Researcher: The target is an archaeal peroxiredoxin: MGEKGISIVISTGTEEKMVMLGVLSQTAVNLGMPLRVFITGTAIPLFLKDGYTKQPVVPAGFEGFMKELREGLIKVKFQGWHELLQNSVKDGDAKVYACSLMSSALNLQKKDFDPIVEDIVGATNFMIQSAENQIIML

The starting antibody Fv, with heavy (HC) and light (LC) chains each numbered sequentially, is: VH: EVQLVQSGAEVKKPGSSVKVSCKASGGTFNRRFISWVRQAPGQGLEWMGAIRPKSGRANYAQKFQGRVTITADESTSTAYMELSSLRSEDTAVYYCARGLRYNRPGYYWGQGTLVTVSS VL: NFMLTQPHSVSESPGKTVTISCTRSSGNINLPIRQWYQQRPGSAPTTVIYEPPLRHSGVPDRFSGSIDSSSNSASLTISGLKTEDEADYYCQSNEEFQLFYVFGGGTKLTVL

This is the structural model for those sequences.
Amino acid sequence: MGEKGISIVISTGTEEKMVMLGVLSQTAVNLGMPLRVFITGTAIPLFLKDGYTKQPVVPAGFEGFMKELREGLIKVKFQGWHELLQNSVKDGDAKVYACSLMSSALNLQKKDFDPIVEDIVGATNFMIQSAENQIIML
Amino acid sequence: EVQLVQSGAEVKKPGSSVKVSCKASGGTFNRRFISWVRQAPGQGLEWMGAIRPKSGRANYAQKFQGRVTITADESTSTAYMELSSLRSEDTAVYYCARGLRYNRPGYYWGQGTLVTVSS
Amino acid sequence: NFMLTQPHSVSESPGKTVTISCTRSSGNINLPIRQWYQQRPGSAPTTVIYEPPLRHSGVPDRFSGSIDSSSNSASLTISGLKTEDEADYYCQSNEEFQLFYVFGGGTKLTVL
């Protein structure tokens, strides 16, 4: 049996989901697991050039909680989701892909994305890469 | 089976440097970090630093910052620890160890390399 | 920056139970003692507990690891002590997501 990996689909660009993306990515790499990330939905703006510096989506009715969460993450000196994901790509067998449907709908090309994004691929390509992976939907 | 085989014992003079090797076999070299830990005679284990072989990115304990360099060579599946400006207090057994693996839990330790610093 | 404090030595008779503590000086204990190691004289350390309560392969179930939030500590408990358990025991912890590790000072277990 080959080594099993983790595939993460990130479709919602809220801060708590981006935190979990970073945490799970670094954990997978630390455990020696191959990692594949597929970016779609409202996560896409955070992966454009300089997008990681922009405010994540704040769900209606959660403004107070998201503020408390952000303050708590600063207090415990959380590295940030983008740094954790960058380190994952550097340190492990990790690749990050953007959804081709959403990229076409938004008139985006590979050059418009943060360098962390390896390529724009379709769902078929991603599912083939994920055939032996556990899949996590965020 | 994962194995870590270290280079042989060395005798060094104060002020010199030592470079200890750690050859890994079995499994994928690039996917797991390698730590270096030393143990002076009659003393406890002391973490020196670790490296992520794929990127070459290393972290060092503050005590050794500036004196230790940890490197990895993917083509030979070998990690190295070099300690410079040796003092008699650096006399110790130096171990390498591989990090956790989700399907084979725990560390694997090398056999240790005795480095003696004496004039 | 934190330290892990262990008792210097513990002793107990064969067949009895011993507990070795490992106390974290700062930060939240729930952020973990990751591993416990056994080292016999003249030998390299071997892993006993990784990510408490998980035991390393081949380690008898009389070895157990636990976390105690109230004392900010972790413990290694060895029941049914055997003379072969006489060794030095080290705890280890790390910073979250960093390759930065801390060992406890070690505990010499004597089985009398």

Modeller: Every structure and outcome here is a computed prediction, with no binding measurements behind it.

Researcher: Would HC R101->P, in CDR-H3, hurt the binder's grip?

Modeller: No, predicted binding holds about steady. Proline gives up arginine's salt bridge with target E3 but still rests against that residue, suggesting this charge pair is dispensable. The parent sequence stays.

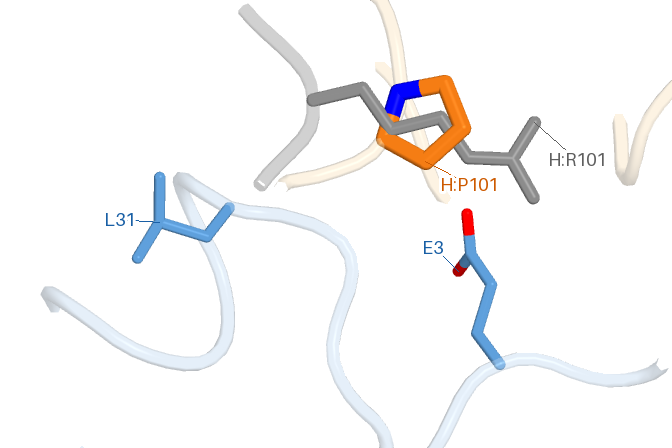
HC R101->P near target E3 and L31, with the old side chain gray, the new one orange and target residues blue. In every panel, a dashed line is a polar contact in that particular model; the discussion ignores those that don't recur across predictions.

Researcher: Which way does binding move with LC F97->L, in CDR-L3?

Modeller: Upward, by prediction. Leucine keeps phenylalanine's contacts with target V23, Q26 and L84, all in helices, and adds a backbone hydrogen bond to target N30. The smaller hydrophobic side chain may let the loop sit better. Elsewhere, HC R57 reaches target N87, while HC R31 leaves target P34. This becomes the parent sequence.

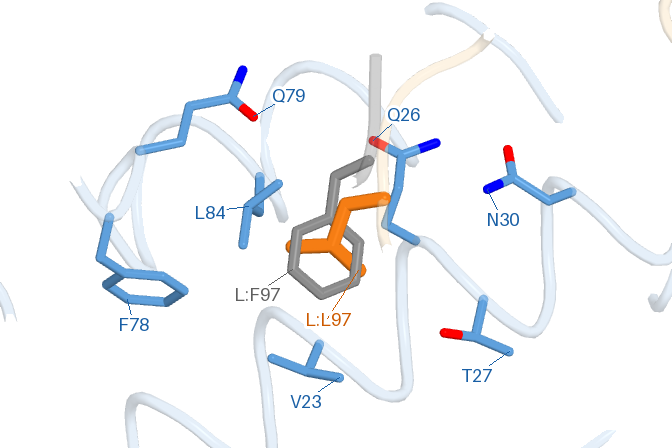
LC F97->L among target V23, Q26, N30 and L84.

Researcher: Is HC R32->G / HC E101 in place of arginine, together with LC H56->P / LC L97->V, beneficial, detrimental or neutral?

Modeller: Beneficial, as modelled. HC R101->E trades the salt bridge with target E3 for a faint contact with target L31. HC G32 grazes target V29, N30 and G32, whereas arginine had no lasting contact. LC V97 preserves leucine's interactions, and LC position 56 stays unengaged. HC Y102 also gains contact with target G32, and LC L99 with target N30. No single mutation can take the credit, and all four carry forward.

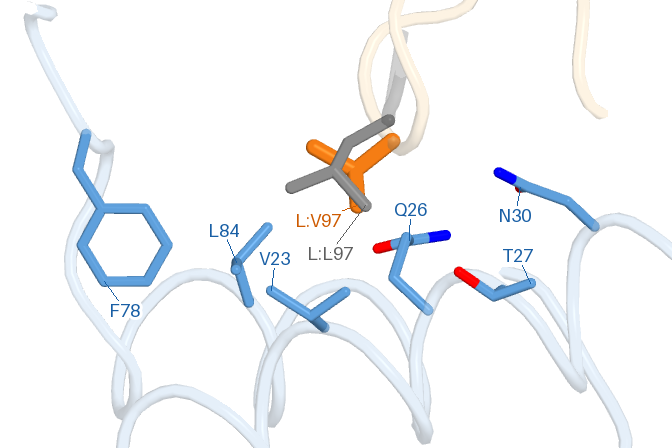
LC L97->V beside target V23, Q26, N30 and L84.

Researcher: Could LC V97->H weaken the interaction?

Modeller: Yes, it is predicted to. Histidine lies against target Q79 and L84, losing target V23 and Q26 and the backbone hydrogen bond to target N30. A polar ring probably fits this partly hydrophobic patch less well. Valine stays.

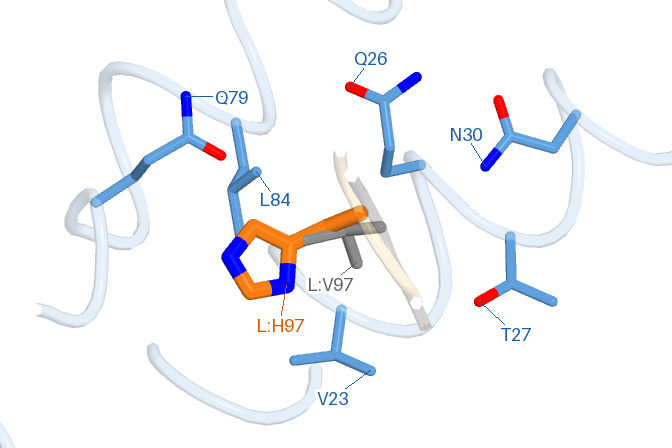
LC V97->H with target V23, Q26, Q79 and L84.

Researcher: Would HC R31->H / HC S55->N / HC L100->F / LC Q98->L make a stronger or weaker candidate?

Modeller: Far weaker, the prediction says, and it is dropped. In the parent sequence, HC R31 forms salt bridges with target E3 and D93, HC S55 hydrogen-bonds to target D91, HC L100 leans on target L31, and LC Q98 brushes target Q79. The candidate cannot be placed reliably, so its contacts are unknown. Losing arginine's charge is one plausible cause.

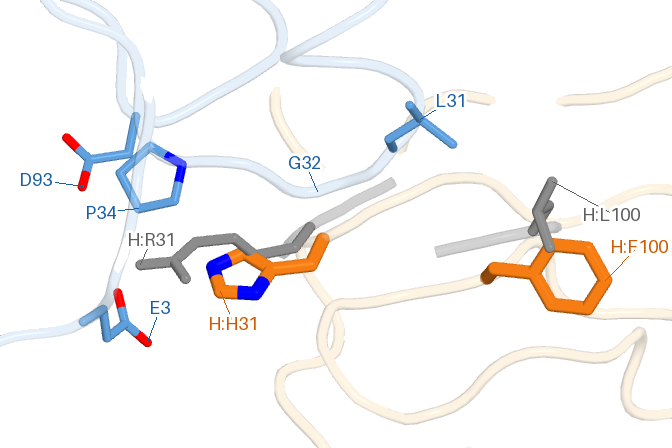
HC R31->H / HC L100->F, laid onto the parent's pose, near target E3, L31 and D93.

Researcher: Would HC R31->L / HC G32->H / HC E101->L / LC V97->Q loosen the grip?

Modeller: Yes, expected binding falls sharply, with no dependable bound arrangement. Leucine cannot replace HC R31's salt bridges, histidine adds bulk where HC G32 skims the target, and glutamine brings a polar group where LC V97 meets target V23 and L84. HC E101 had little contact to lose. These effects cannot be separated, and the parent sequence stands.

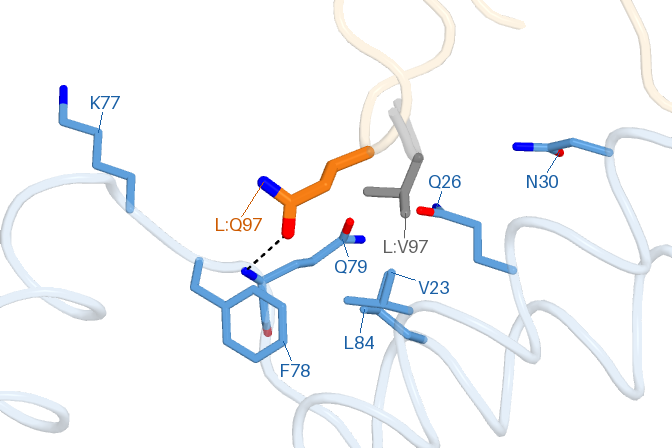
LC V97->Q near target V23, Q26, N30 and L84.

Researcher: In which direction does HC E101->L / HC N103->G take binding?

Modeller: Predicted binding improves. HC L101 lightly touches target L31 and G32, where glutamate only grazed the former, and HC position 103 has no stable contact either way. HC F33 now meets target N30, although HC R31 loses its salt bridge with target D93 and HC Y102 its hydrogen bond to the backbone of target K4. Removing a negative charge near an acidic stretch of the target may help, but the contacts give no clear explanation. Both mutations are kept.

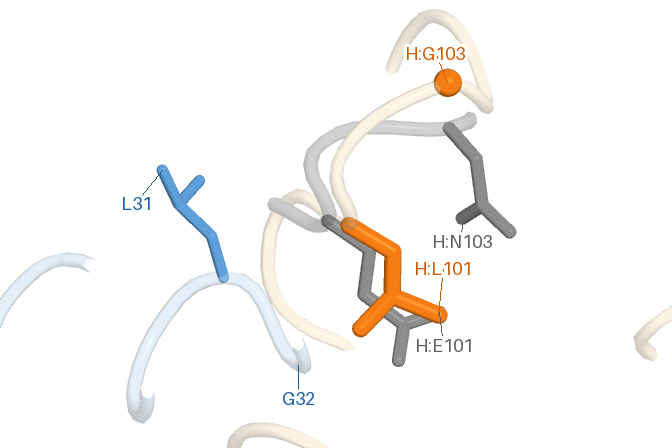
HC E101->L / HC N103->G with target L31 and G32.

Researcher: How would you label LC V97->Y: beneficial, detrimental or neutral?

Modeller: Detrimental to computed binding. Tyrosine touches target V23 and F78 but gives up target Q26 and L84 and the backbone hydrogen bond to target N30. HC F33 and HC R52 lose their interactions with that asparagine too. As with histidine, a ring seems to fit poorly, so valine remains.

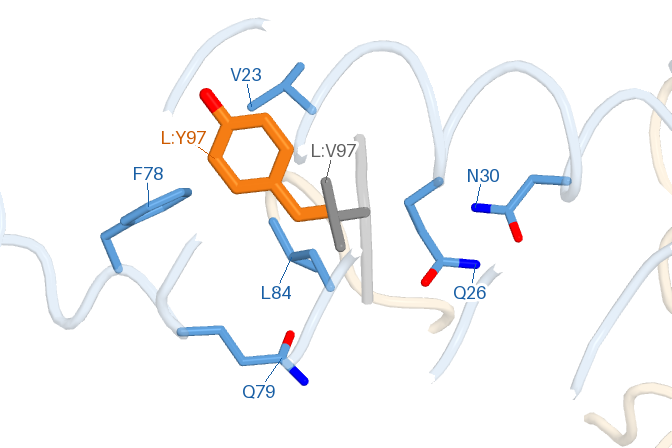
LC V97->Y among target V23, Q26, N30 and F78.

Researcher: Could HC L101->F / HC R104->K weaken the interaction?

Modeller: Yes, the modelled interaction is weaker. Phenylalanine sits more firmly against target L31 than leucine does, but HC L100 loses its contact there. Lysine, though still positive, fails to keep arginine's salt bridge with target E3, and HC F33 leaves target N30. Either mutation could be responsible, and neither is kept.

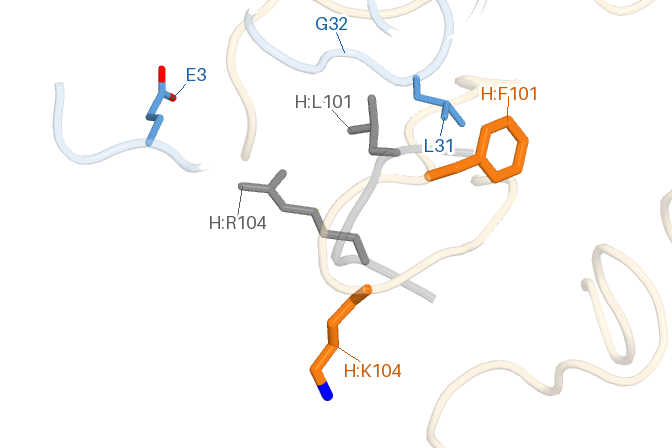
HC L101->F / HC R104->K near target E3, L31 and G32.

Researcher: Is HC G32->K / HC L100->I a stronger or weaker candidate?

Modeller: Much weaker in the predictions, with no trustworthy placement on the target. In the parent sequence, HC G32 lies close to target V29, N30 and G32, and HC L100 rests on target L31. A long lysine or isoleucine's different branching might disturb that fit, though earlier parents accommodate arginine at HC position 32. The parent sequence is unchanged.

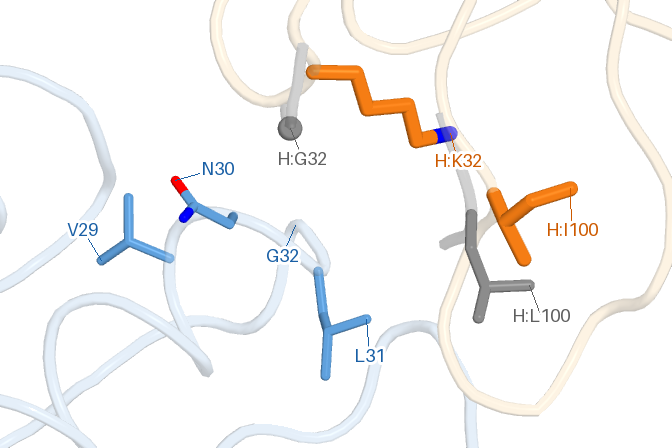
HC G32->K / HC L100->I beside target V29, N30, L31 and G32.

Researcher: Would HC R52->Y / HC L101->Y / HC Y102->R / HC R104->F hurt the grip?

Modeller: No, it is predicted to improve it. In CDR-H2, HC Y52 gives up arginine's salt bridge with target D91 but stays against that residue, keeps the hydrogen bond to target N30, packs against it, and adds a hydrogen bond to target Q26.

In CDR-H3, roles change hands. HC Y101, replacing a loosely touching leucine, lies against target L31 and M33 and takes over HC Y102's backbone-to-backbone hydrogen bond with target L31. HC R102 supplies the salt bridge to target E3 formerly made by HC R104, while HC F104 has no persistent contact. The gain belongs to the set, which becomes the parent sequence.

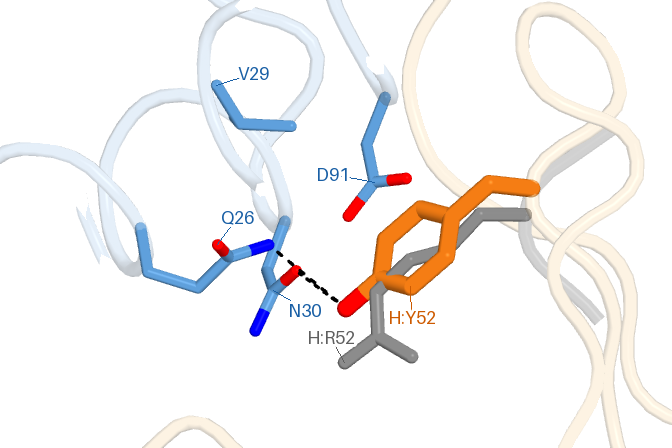
HC R52->Y with target Q26, V29, N30 and D91.

Researcher: Which way does binding go with the reversal HC Y52->R alone?

Modeller: Steeply downward, as computed. Tyrosine links target Q26, N30 and D91, whereas the arginine candidate has no reliable bound position. Earlier parents tolerate arginine here, so the rearranged CDR-H3 may make the interface depend on this ring and its hydroxyl. Tyrosine stays.

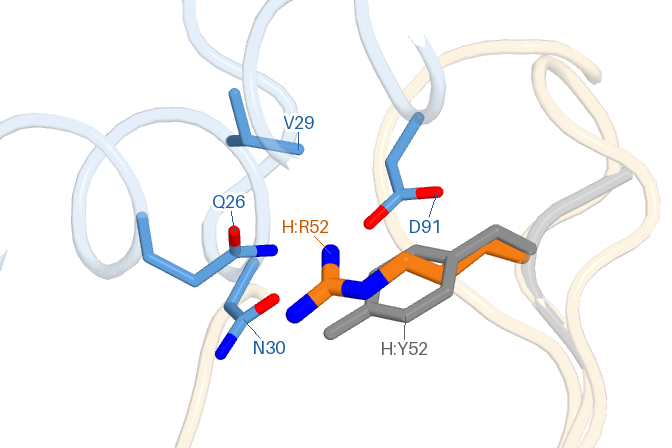
HC Y52->R, laid onto the parent's pose, near target Q26, N30 and D91.

Researcher: Beneficial, detrimental or neutral for HC R57->K / LC V97->A?

Modeller: Strongly detrimental, by prediction, and the complex is too uncertain to read new contacts from. HC R57 lies against target N87 and forms a salt bridge with target D91, a geometry lysine may not reproduce. Alanine may be too small to cover target V23, Q26 and L84 as valine does. Either could matter, and both are discarded.

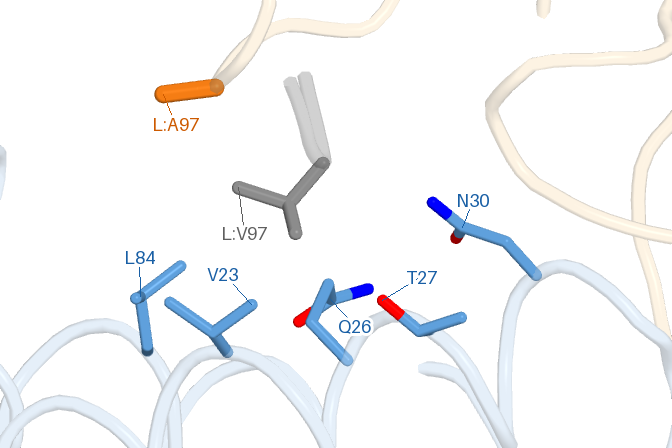
LC V97->A, laid onto the parent's pose, beside target V23, Q26, N30 and L84.

Researcher: Could HC F33->L / HC P105->A weaken the interaction?

Modeller: Yes, weaker binding is expected. Leucine keeps phenylalanine's contact with target N30, but alanine loses proline's slight touch on target L31, and LC V97 loses its backbone hydrogen bond to target N30. The ring or the rigid proline may help position neighbouring loops. The parent sequence stays.

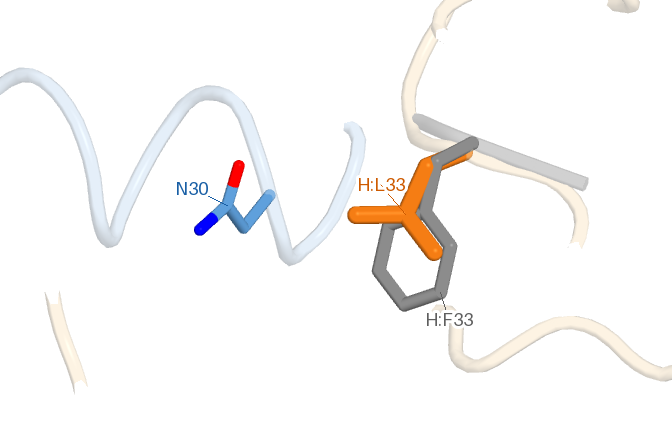
HC F33->L next to target N30.

Researcher: Would HC F33->A / HC L100->Y be a stronger or weaker candidate?

Modeller: Far weaker, as modelled, so it is not kept. Alanine no longer reaches target N30, and tyrosine only grazes target E3 and L31, where leucine grazed target L31 and G32. HC Y101 stops packing against target L31, and LC V97 again loses its backbone hydrogen bond. A new hydrogen bond from HC K54 to the backbone of target V89 apparently cannot compensate.

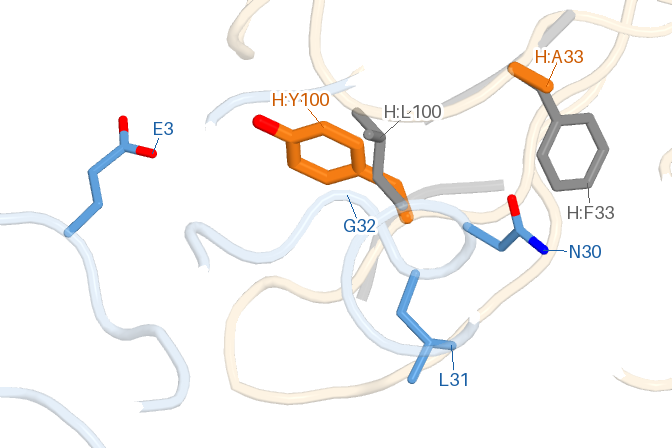
HC F33->A / HC L100->Y near target E3, N30, L31 and G32.

Researcher: Which design is best overall?

Modeller: The one carrying HC R32->G / HC R52->Y / HC R101->Y / HC Y102->R / HC N103->G / HC R104->F / LC H56->P / LC F97->V. It is predicted to bind far better than the start, with a confidently modelled interface: VH: EVQLVQSGAEVKKPGSSVKVSCKASGGTFNRGFISWVRQAPGQGLEWMGAIYPKSGRANYAQKFQGRVTITADESTSTAYMELSSLRSEDTAVYYCARGLYRGFPGYYWGQGTLVTVSS VL: NFMLTQPHSVSESPGKTVTISCTRSSGNINLPIRQWYQQRPGSAPTTVIYEPPLRPSGVPDRFSGSIDSSSNSASLTISGLKTEDEADYYCQSNEEVQLFYVFGGGTKLTVL

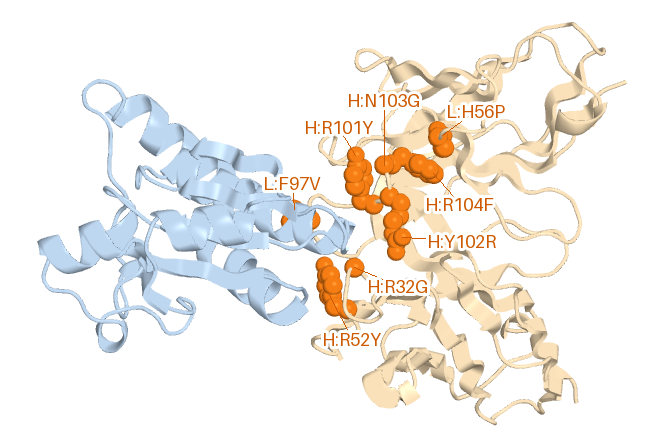
The whole final complex, with the target pale blue, the binder pale orange and side chains that differ from the start as orange spheres.

Researcher: What does this target want from a binder?

Modeller: The predictions favor close contact around target Q26, N30 and L31: tyrosine at HC 52 for hydrogen bonding and packing, phenylalanine at HC 33, and tyrosine at HC 101, which also reaches target M33. At LC 97 they favor valine or leucine, covering target V23 and L84 with a backbone hydrogen bond to target N30.

Around that centre, they favor positive and polar partners for the target's acids: HC R31 for target E3 and D93, HC R102 for target E3, and HC R57 and S55 for target D91, with HC K54 bonding to the backbone of target G92.

The clearest things to avoid are rings at LC 97 and, with the final CDR-H3, arginine at HC 52. Replacing HC R31, R57 or L100, enlarging HC G32 and shrinking HC F33 also look unfavorable, though that evidence comes only from combined mutations.